# Minibinder mutations against pseudoazurin

Pseudoazurin is a small copper-binding electron carrier, and the version targeted here came from Gammaproteobacteria. The binding site lay mostly on its loops and helices, where a patch rich in methionine, proline and leucine adjoined basic side chains.

Target sequence: MFSKPLMLLLLTSLSSLAFAKEWQVQMLNYGAANEGGMIFQPAYIHADIGDTVTFIPTHSGHNAQSYVVPKEAKKWKTPLDKEYTLRLDQEGIHLYYCTPHLMMGMVGIIQVGEAKNLSVVQQKAPRLRSKMALKPARIDDLLAMIQAP

Starting binder, 73 residues: QEIEIKQRGALPEKEDGKLKLIPLYEIKYGNLDIYILFILTKDTLTIRINIQDPDDDDIDKILVYKFEFDLNQ

Structure prediction before any mutation:
Amino acid sequence: MFSKPLMLLLLTSLSSLAFAKEWQVQMLNYGAANEGGMIFQPAYIHADIGDTVTFIPTHSGHNAQSYVVPKEAKKWKTPLDKEYTLRLDQEGIHLYYCTPHLMMGMVGIIQVGEAKNLSVVQQKAPRLRSKMALKPARIDDLLAMIQAP
Amino acid sequence: QEIEIKQRGALPEKEDGKLKLIPLYEIKYGNLDIYILFILTKDTLTIRINIQDPDDDDIDKILVYKFEFDLNQ
Repeated sequence: MFSKPLMLLLLTSLSSLAFAKEWQVQMLNYGAANEGGMIFQPAYIHADIGDTVTFIPTHSGHNAQSYVVPKEAKKWKTPLDKEYTLRLDQEGIHLYYCTPHLMMGMVGIIQVGEAKNLSVVQQKAPRLRSKMALKPARIDDLLAMIQAP
Repeated sequence: QEIEIKQRGALPEKEDGKLKLIPLYEIKYGNLDIYILFILTKDTLTIRINIQDPDDDDIDKILVYKFEFDLNQ
């Protein structure tokens, strides 16, 4: 029979077990101020292995499509106007965009743990940026948020 | 080979205090995704075309055509 102090230590130890987090990203035509357009909110996530990201079609006309993924991860593309949950099983950076709205600046980053593929992201990001007719500074801002290894 | 053309939104922008809409069109032709953006200002029209193959990262192209004129002459 455990004493009350030992039982409390066991409960607090169990309560400190981390659970996989479910991140939610809204796909929006405009932000709350109605000044921006074609955004992922949040546009940057720093997650851990085992987490998930769910893309929410809050406004119509959007999906999410990977451009760069971690080395062992597969490229992914969500269906238009559908809620979709992505599992994060590999460390590194997902650089992604909305398929129809890349030209309008609709880009995002999911960092999973350490940025193991940062050099690949830095090598490929300029081409993605060149495809952004509007708001190309968004990708610069996202790249600056990456936590380097 | 059928061609499907859809407007995929318009982003409001301001110029000289006036709101304008910048339309984006999507054209699907075979395995190619083609996006055309028209940016019209007081004295320019810019037509930007992105051509990509979602299954082949080596097939992409950007075309930019800019026309200068005065719509109020």

All structures and outcomes described here were computed, and none was measured. Each mutant carried one mutation in the binder and was compared with its parent, the best design up to that point.

## 1. E13->F

E13->F, in the binder's first strand, left computed binding about the same. The glutamate had only grazed target K135, and the phenylalanine found no lasting partner. Binder Y35 gained a hydrogen bond to the backbone of target T99, without evident benefit. The parent was kept.

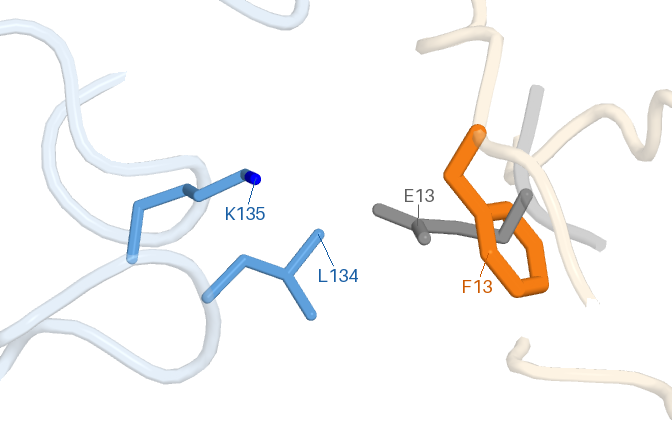
E13->F near target L134 and K135, with the old side chain in gray, the new one in orange and target residues in blue. Throughout, dashed lines are the polar contacts of just the one model drawn; the discussion ignores those that don't recur across predictions.

## 2. I36->M

The model was indifferent to I36->M in the third strand. Both side chains merely brushed target M103, so one hydrophobic residue apparently served as well as the other. I36 stayed.

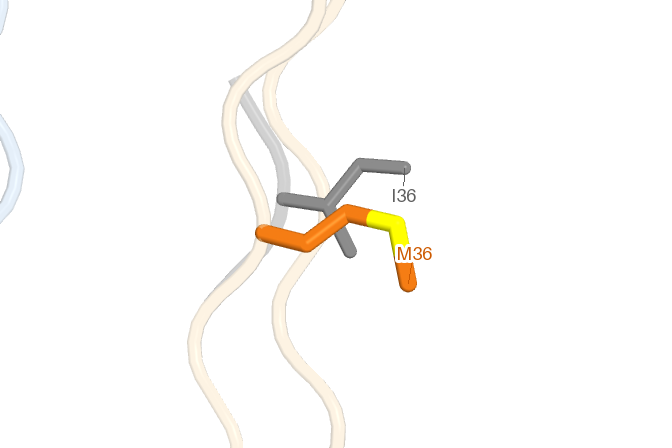
I36->M, with no target residue near enough to draw.

## 3. L11->M

With L11->M, in the first strand, computed binding rose sharply. Leucine had rested against target G37 and M104. Methionine kept those contacts and also reached target M38 and L134. Its longer, unbranched side chain probably adapted better to this hydrophobic patch. The mutant became the parent.

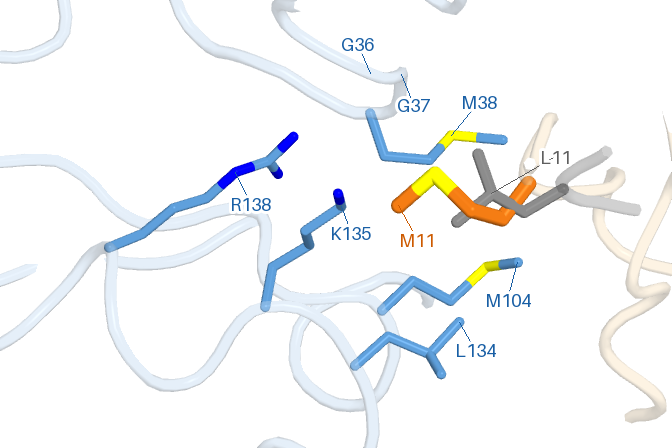
L11->M among target G36, G37, M38, M104, L134, K135 and R138.

## 4. K14->E

K14->E, further along that strand, had a neutral predicted effect. Neither residue made sustained contact with the target, which may be why reversing the charge mattered so little. The mutation was not carried forward.

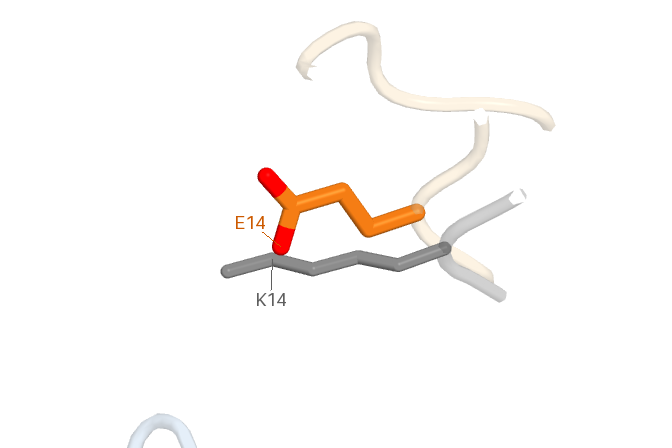
K14->E, with no target residue within drawing range.

## 5. R8->E

The first-strand mutation R8->E made the design far less likely to bind, by the model. Arginine had lain against target P100 while its main chain hydrogen-bonded to target H101. The mutant could not be placed reliably on the target, leaving no contacts to compare. A shorter, negatively charged side chain may have suited this spot poorly, and R8 was retained.

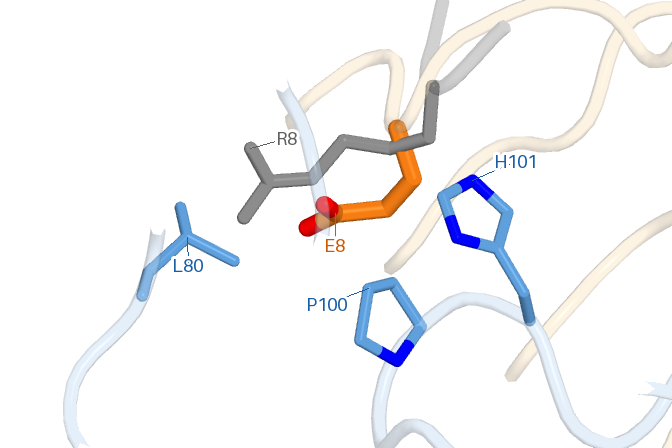
R8->E beside target L80, P100 and H101.

## 6. A10->E

Computed binding held steady with A10->E, also in the first strand. Like alanine, glutamate only skimmed target M38 and M104, suggesting room for a larger, charged group at this edge. Binder D57 picked up a contact with target Y67, but the parent remained in place.

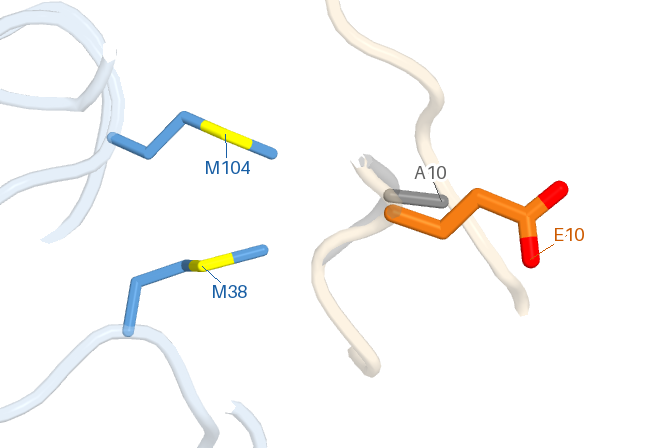
A10->E next to target M38 and M104.

## 7. Y35->A

Y35->A, in the third strand, underperformed in silico. Tyrosine had packed against target P100, whereas alanine touched target M103 instead. Binder N50 and Q52 gained contacts with target K131, but binder D60 lost its packing there, and binder M11 and L37 came away from target L134. Aromatic rings pair well with proline, so removing this one plausibly loosened the fit. Y35 was kept.

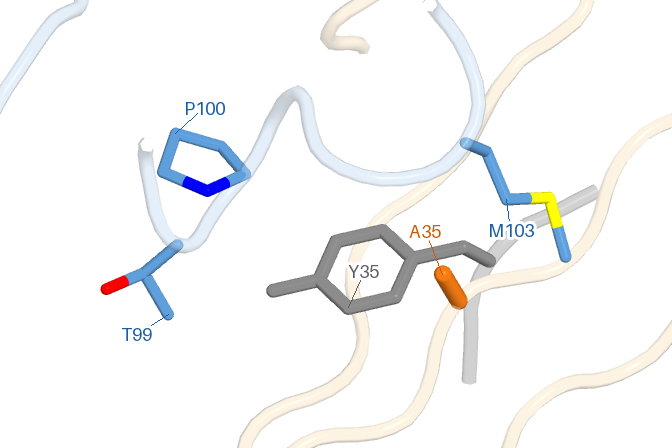
Y35->A facing target T99, P100 and M103.

## 8. R8->K

R8->K neither raised nor lowered computed binding appreciably. Lysine preserved the main-chain hydrogen bond to target H101, though not the packing on target P100. Binder D57 gained contacts with target Y67, Y97 and K131, while binder L24 left target M103. Set against the glutamate result, this suggested that a long, positive side chain mattered more than touching the proline. The parent was unchanged.

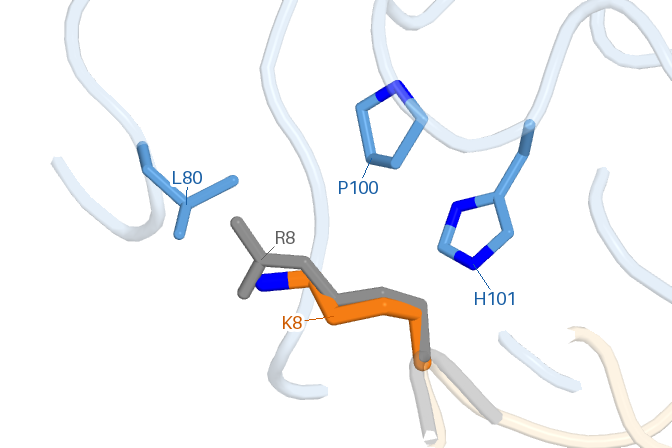
R8->K with target L80, P100 and H101.

## 9. Y35->Q

The predicted effect of Y35->Q was strongly negative. Glutamine hydrogen-bonded to the backbone of target T99 but gave up the packing on target P100. Binder M11 also lost target G37, and binder D60 again lost its packing on target K131. Both replacements for tyrosine thus pointed to the value of a ring against the proline, although the contacts did not show why glutamine cost more than alanine. The mutant was discarded.

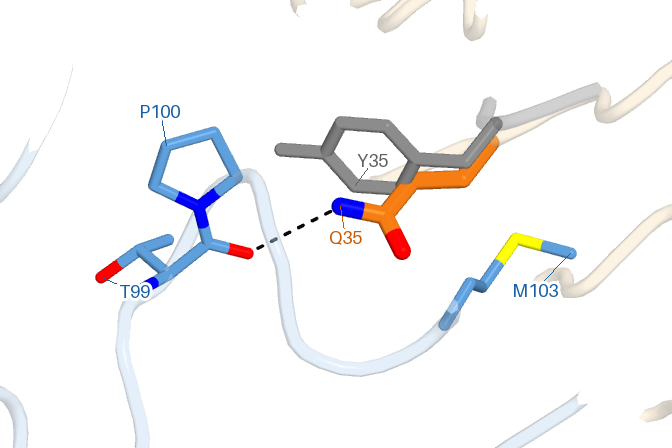
Y35->Q alongside target T99, P100 and M103.

## 10. A10->G

Computed binding fell steeply with A10->G. Alanine's light touch on target M38 and M104 disappeared, and neighbouring binder M11 lost target G37, M38 and M104. New contacts from binder Y35 to target M103 and from binder D60 to target R127 did not compensate. Since glutamate had been tolerated here, the likely problem was glycine's flexibility, which could have unsettled the strand presenting M11. A10 stayed.

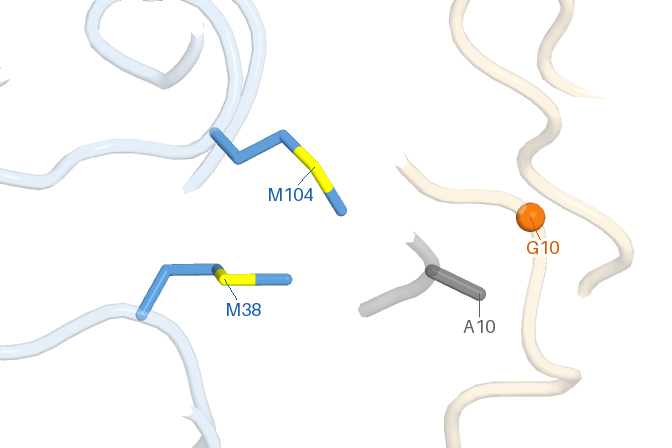
A10->G near target M38 and M104.

## 11. M11->I

M11->I was less likely to bind than its parent, by the model. Isoleucine still met target M38, M104 and L134 but missed target G37. Leucine and isoleucine are both shorter than methionine and branched, and each covered only part of the patch, so reach and flexibility seemed to count beyond hydrophobicity alone. Methionine was retained.

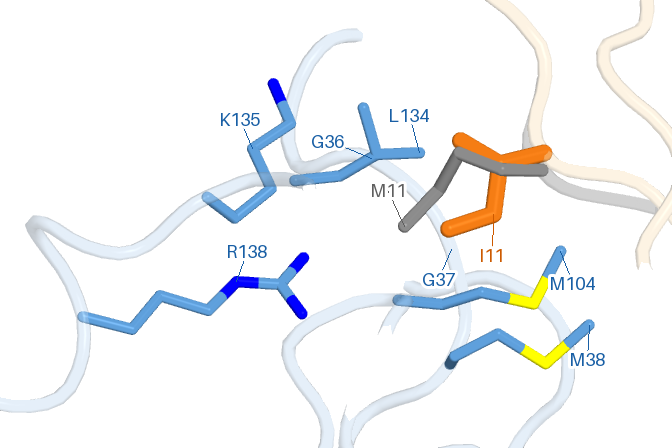
M11->I surrounded by target G36, G37, M38, M104, L134, K135 and R138.

## 12. L37->P

L37->P, in the third strand, underperformed badly in silico. Leucine had nestled against target M103 and L134, and the model found no dependable binding arrangement for the mutant. Proline lacks a backbone NH and restricts the chain, so it may have distorted the strand as well as removing hydrophobic contact. The mutation was dropped.

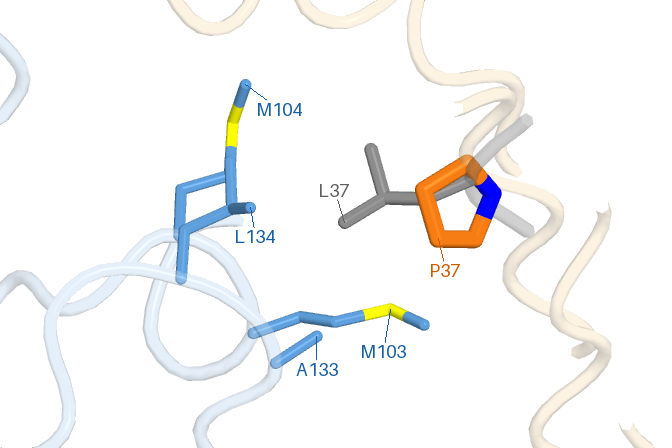
L37->P laid onto the parent's pose, with target M103, M104, A133 and L134.

## 13. R8->Y

R8->Y had a large negative predicted effect. Tyrosine lay against target L80 and P100, but the hydrogen bond to target H101 was gone. Binder M11 lost target L134, and binder L24 lost target M103 and M104, despite gains from binder I22 to target M104 and binder D60 to target R127. The rigid ring may have shifted the binder out of position. Of the residues tried here, only the long, basic ones held up, and R8 remained.

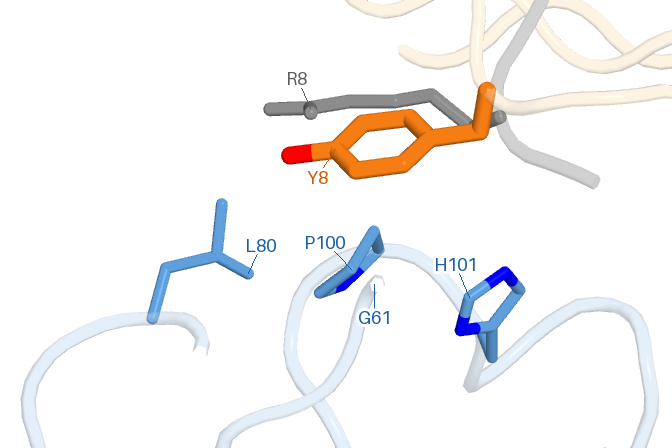
R8->Y among target G61, L80, P100 and H101.

## 14. L24->N

L24->N, in the second strand, outperformed the parent in silico by a wide margin. Leucine had packed on target M103 and M104. Asparagine kept the M104 contact and added a hydrogen bond to the backbone of target P100, probably satisfying a carbonyl that leucine could not.

The wider interface shifted too. Binder M11, P12 and I22 gained target K135, G36 and L134, respectively. Binder R48 lost its contacts with target M103 and S130, and binder D57 lost its salt bridge to target K75. The benefit may therefore have reflected an adjusted pose as well as the new bond. This mutant became the parent.

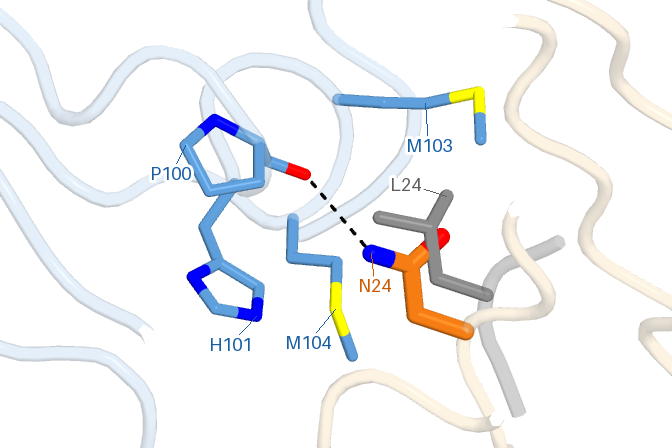
L24->N beside target P100, H101, M103 and M104.

## 15. E13->F

Repeated in the new parent, E13->F produced no real change in computed binding. Glutamate had been on the fringe of target L134 and K135, and phenylalanine again settled against nothing. The position appeared peripheral, and E13 was kept.

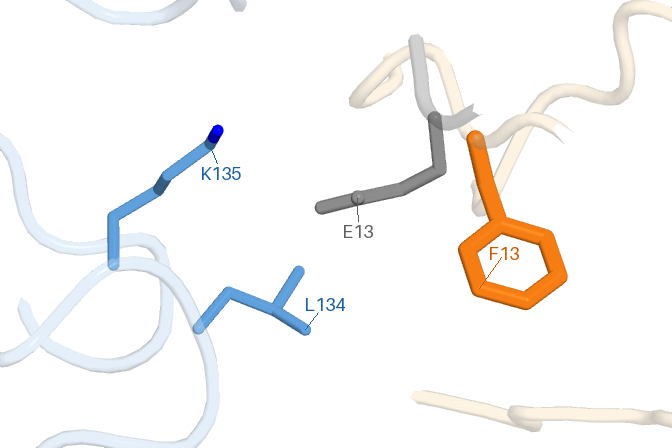
E13->F in the new parent, near target L134 and K135.

## 16. N50->Y

Computed binding went down markedly with N50->Y in the fourth strand. Tyrosine preserved asparagine's packing on target M103 and its hydrogen bond to the backbone of target K131. It also packed on K131 and bonded to the backbone of target M132. However, binder R48 lost its own bond to M132, and binder I59 and I62 lost their packing on K131, with I59 gaining target R127. The bulky ring seemed to have taken over its neighbours' partners. N50 was retained.

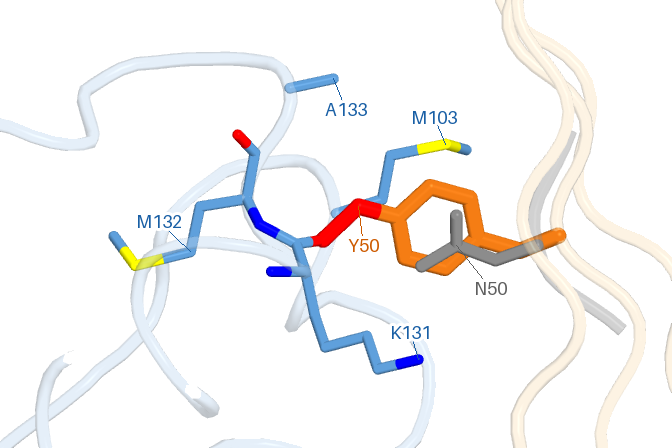
N50->Y with target M103, K131, M132 and A133.

## The resulting design

The best design was mutant 14, carrying L11->M and L24->N. It far outperformed the starting binder in silico, and its interface was predicted with confidence.

Final sequence: QEIEIKQRGAMPEKEDGKLKLIPNYEIKYGNLDIYILFILTKDTLTIRINIQDPDDDDIDKILVYKFEFDLNQ

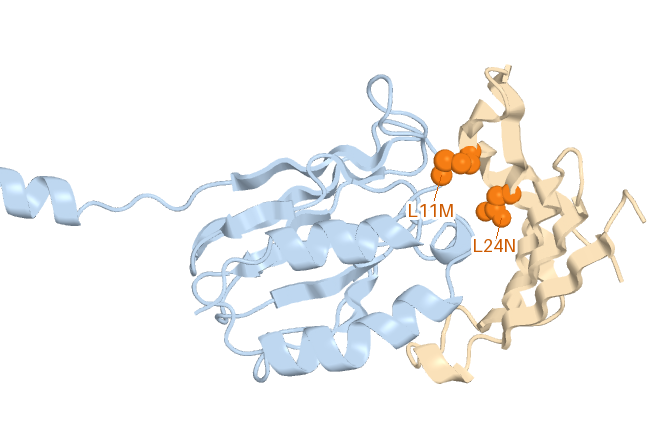
The final complex, with the target in pale blue, the binder in pale orange and the side chains that differ from the start as orange spheres.

## What the target favored

The predictions favored a long, flexible hydrophobic side chain at binder position 11, where methionine spanned target G36 to M38, M104, L134 and K135. Around target P100 and H101, they favored asparagine at binder position 24 to bond with the backbone, tyrosine at 35 to cover the proline, and arginine or lysine at 8. Binder L37 supplied hydrophobic contact with target M103, M104 and L134, while compact N50 bonded to the backbone of target K131. Binder I59 and I62 also packed on K131, and binder D60 paired with target R127, though none of these three was mutated.

The model disfavored glycine at binder position 10, proline at 37, branched residues at 11, glutamate or tyrosine at 8, loss of the ring at 35 and a bulky ring at 50. Binder positions 13, 14 and 36 accepted the substitutions tried but offered no predicted gain.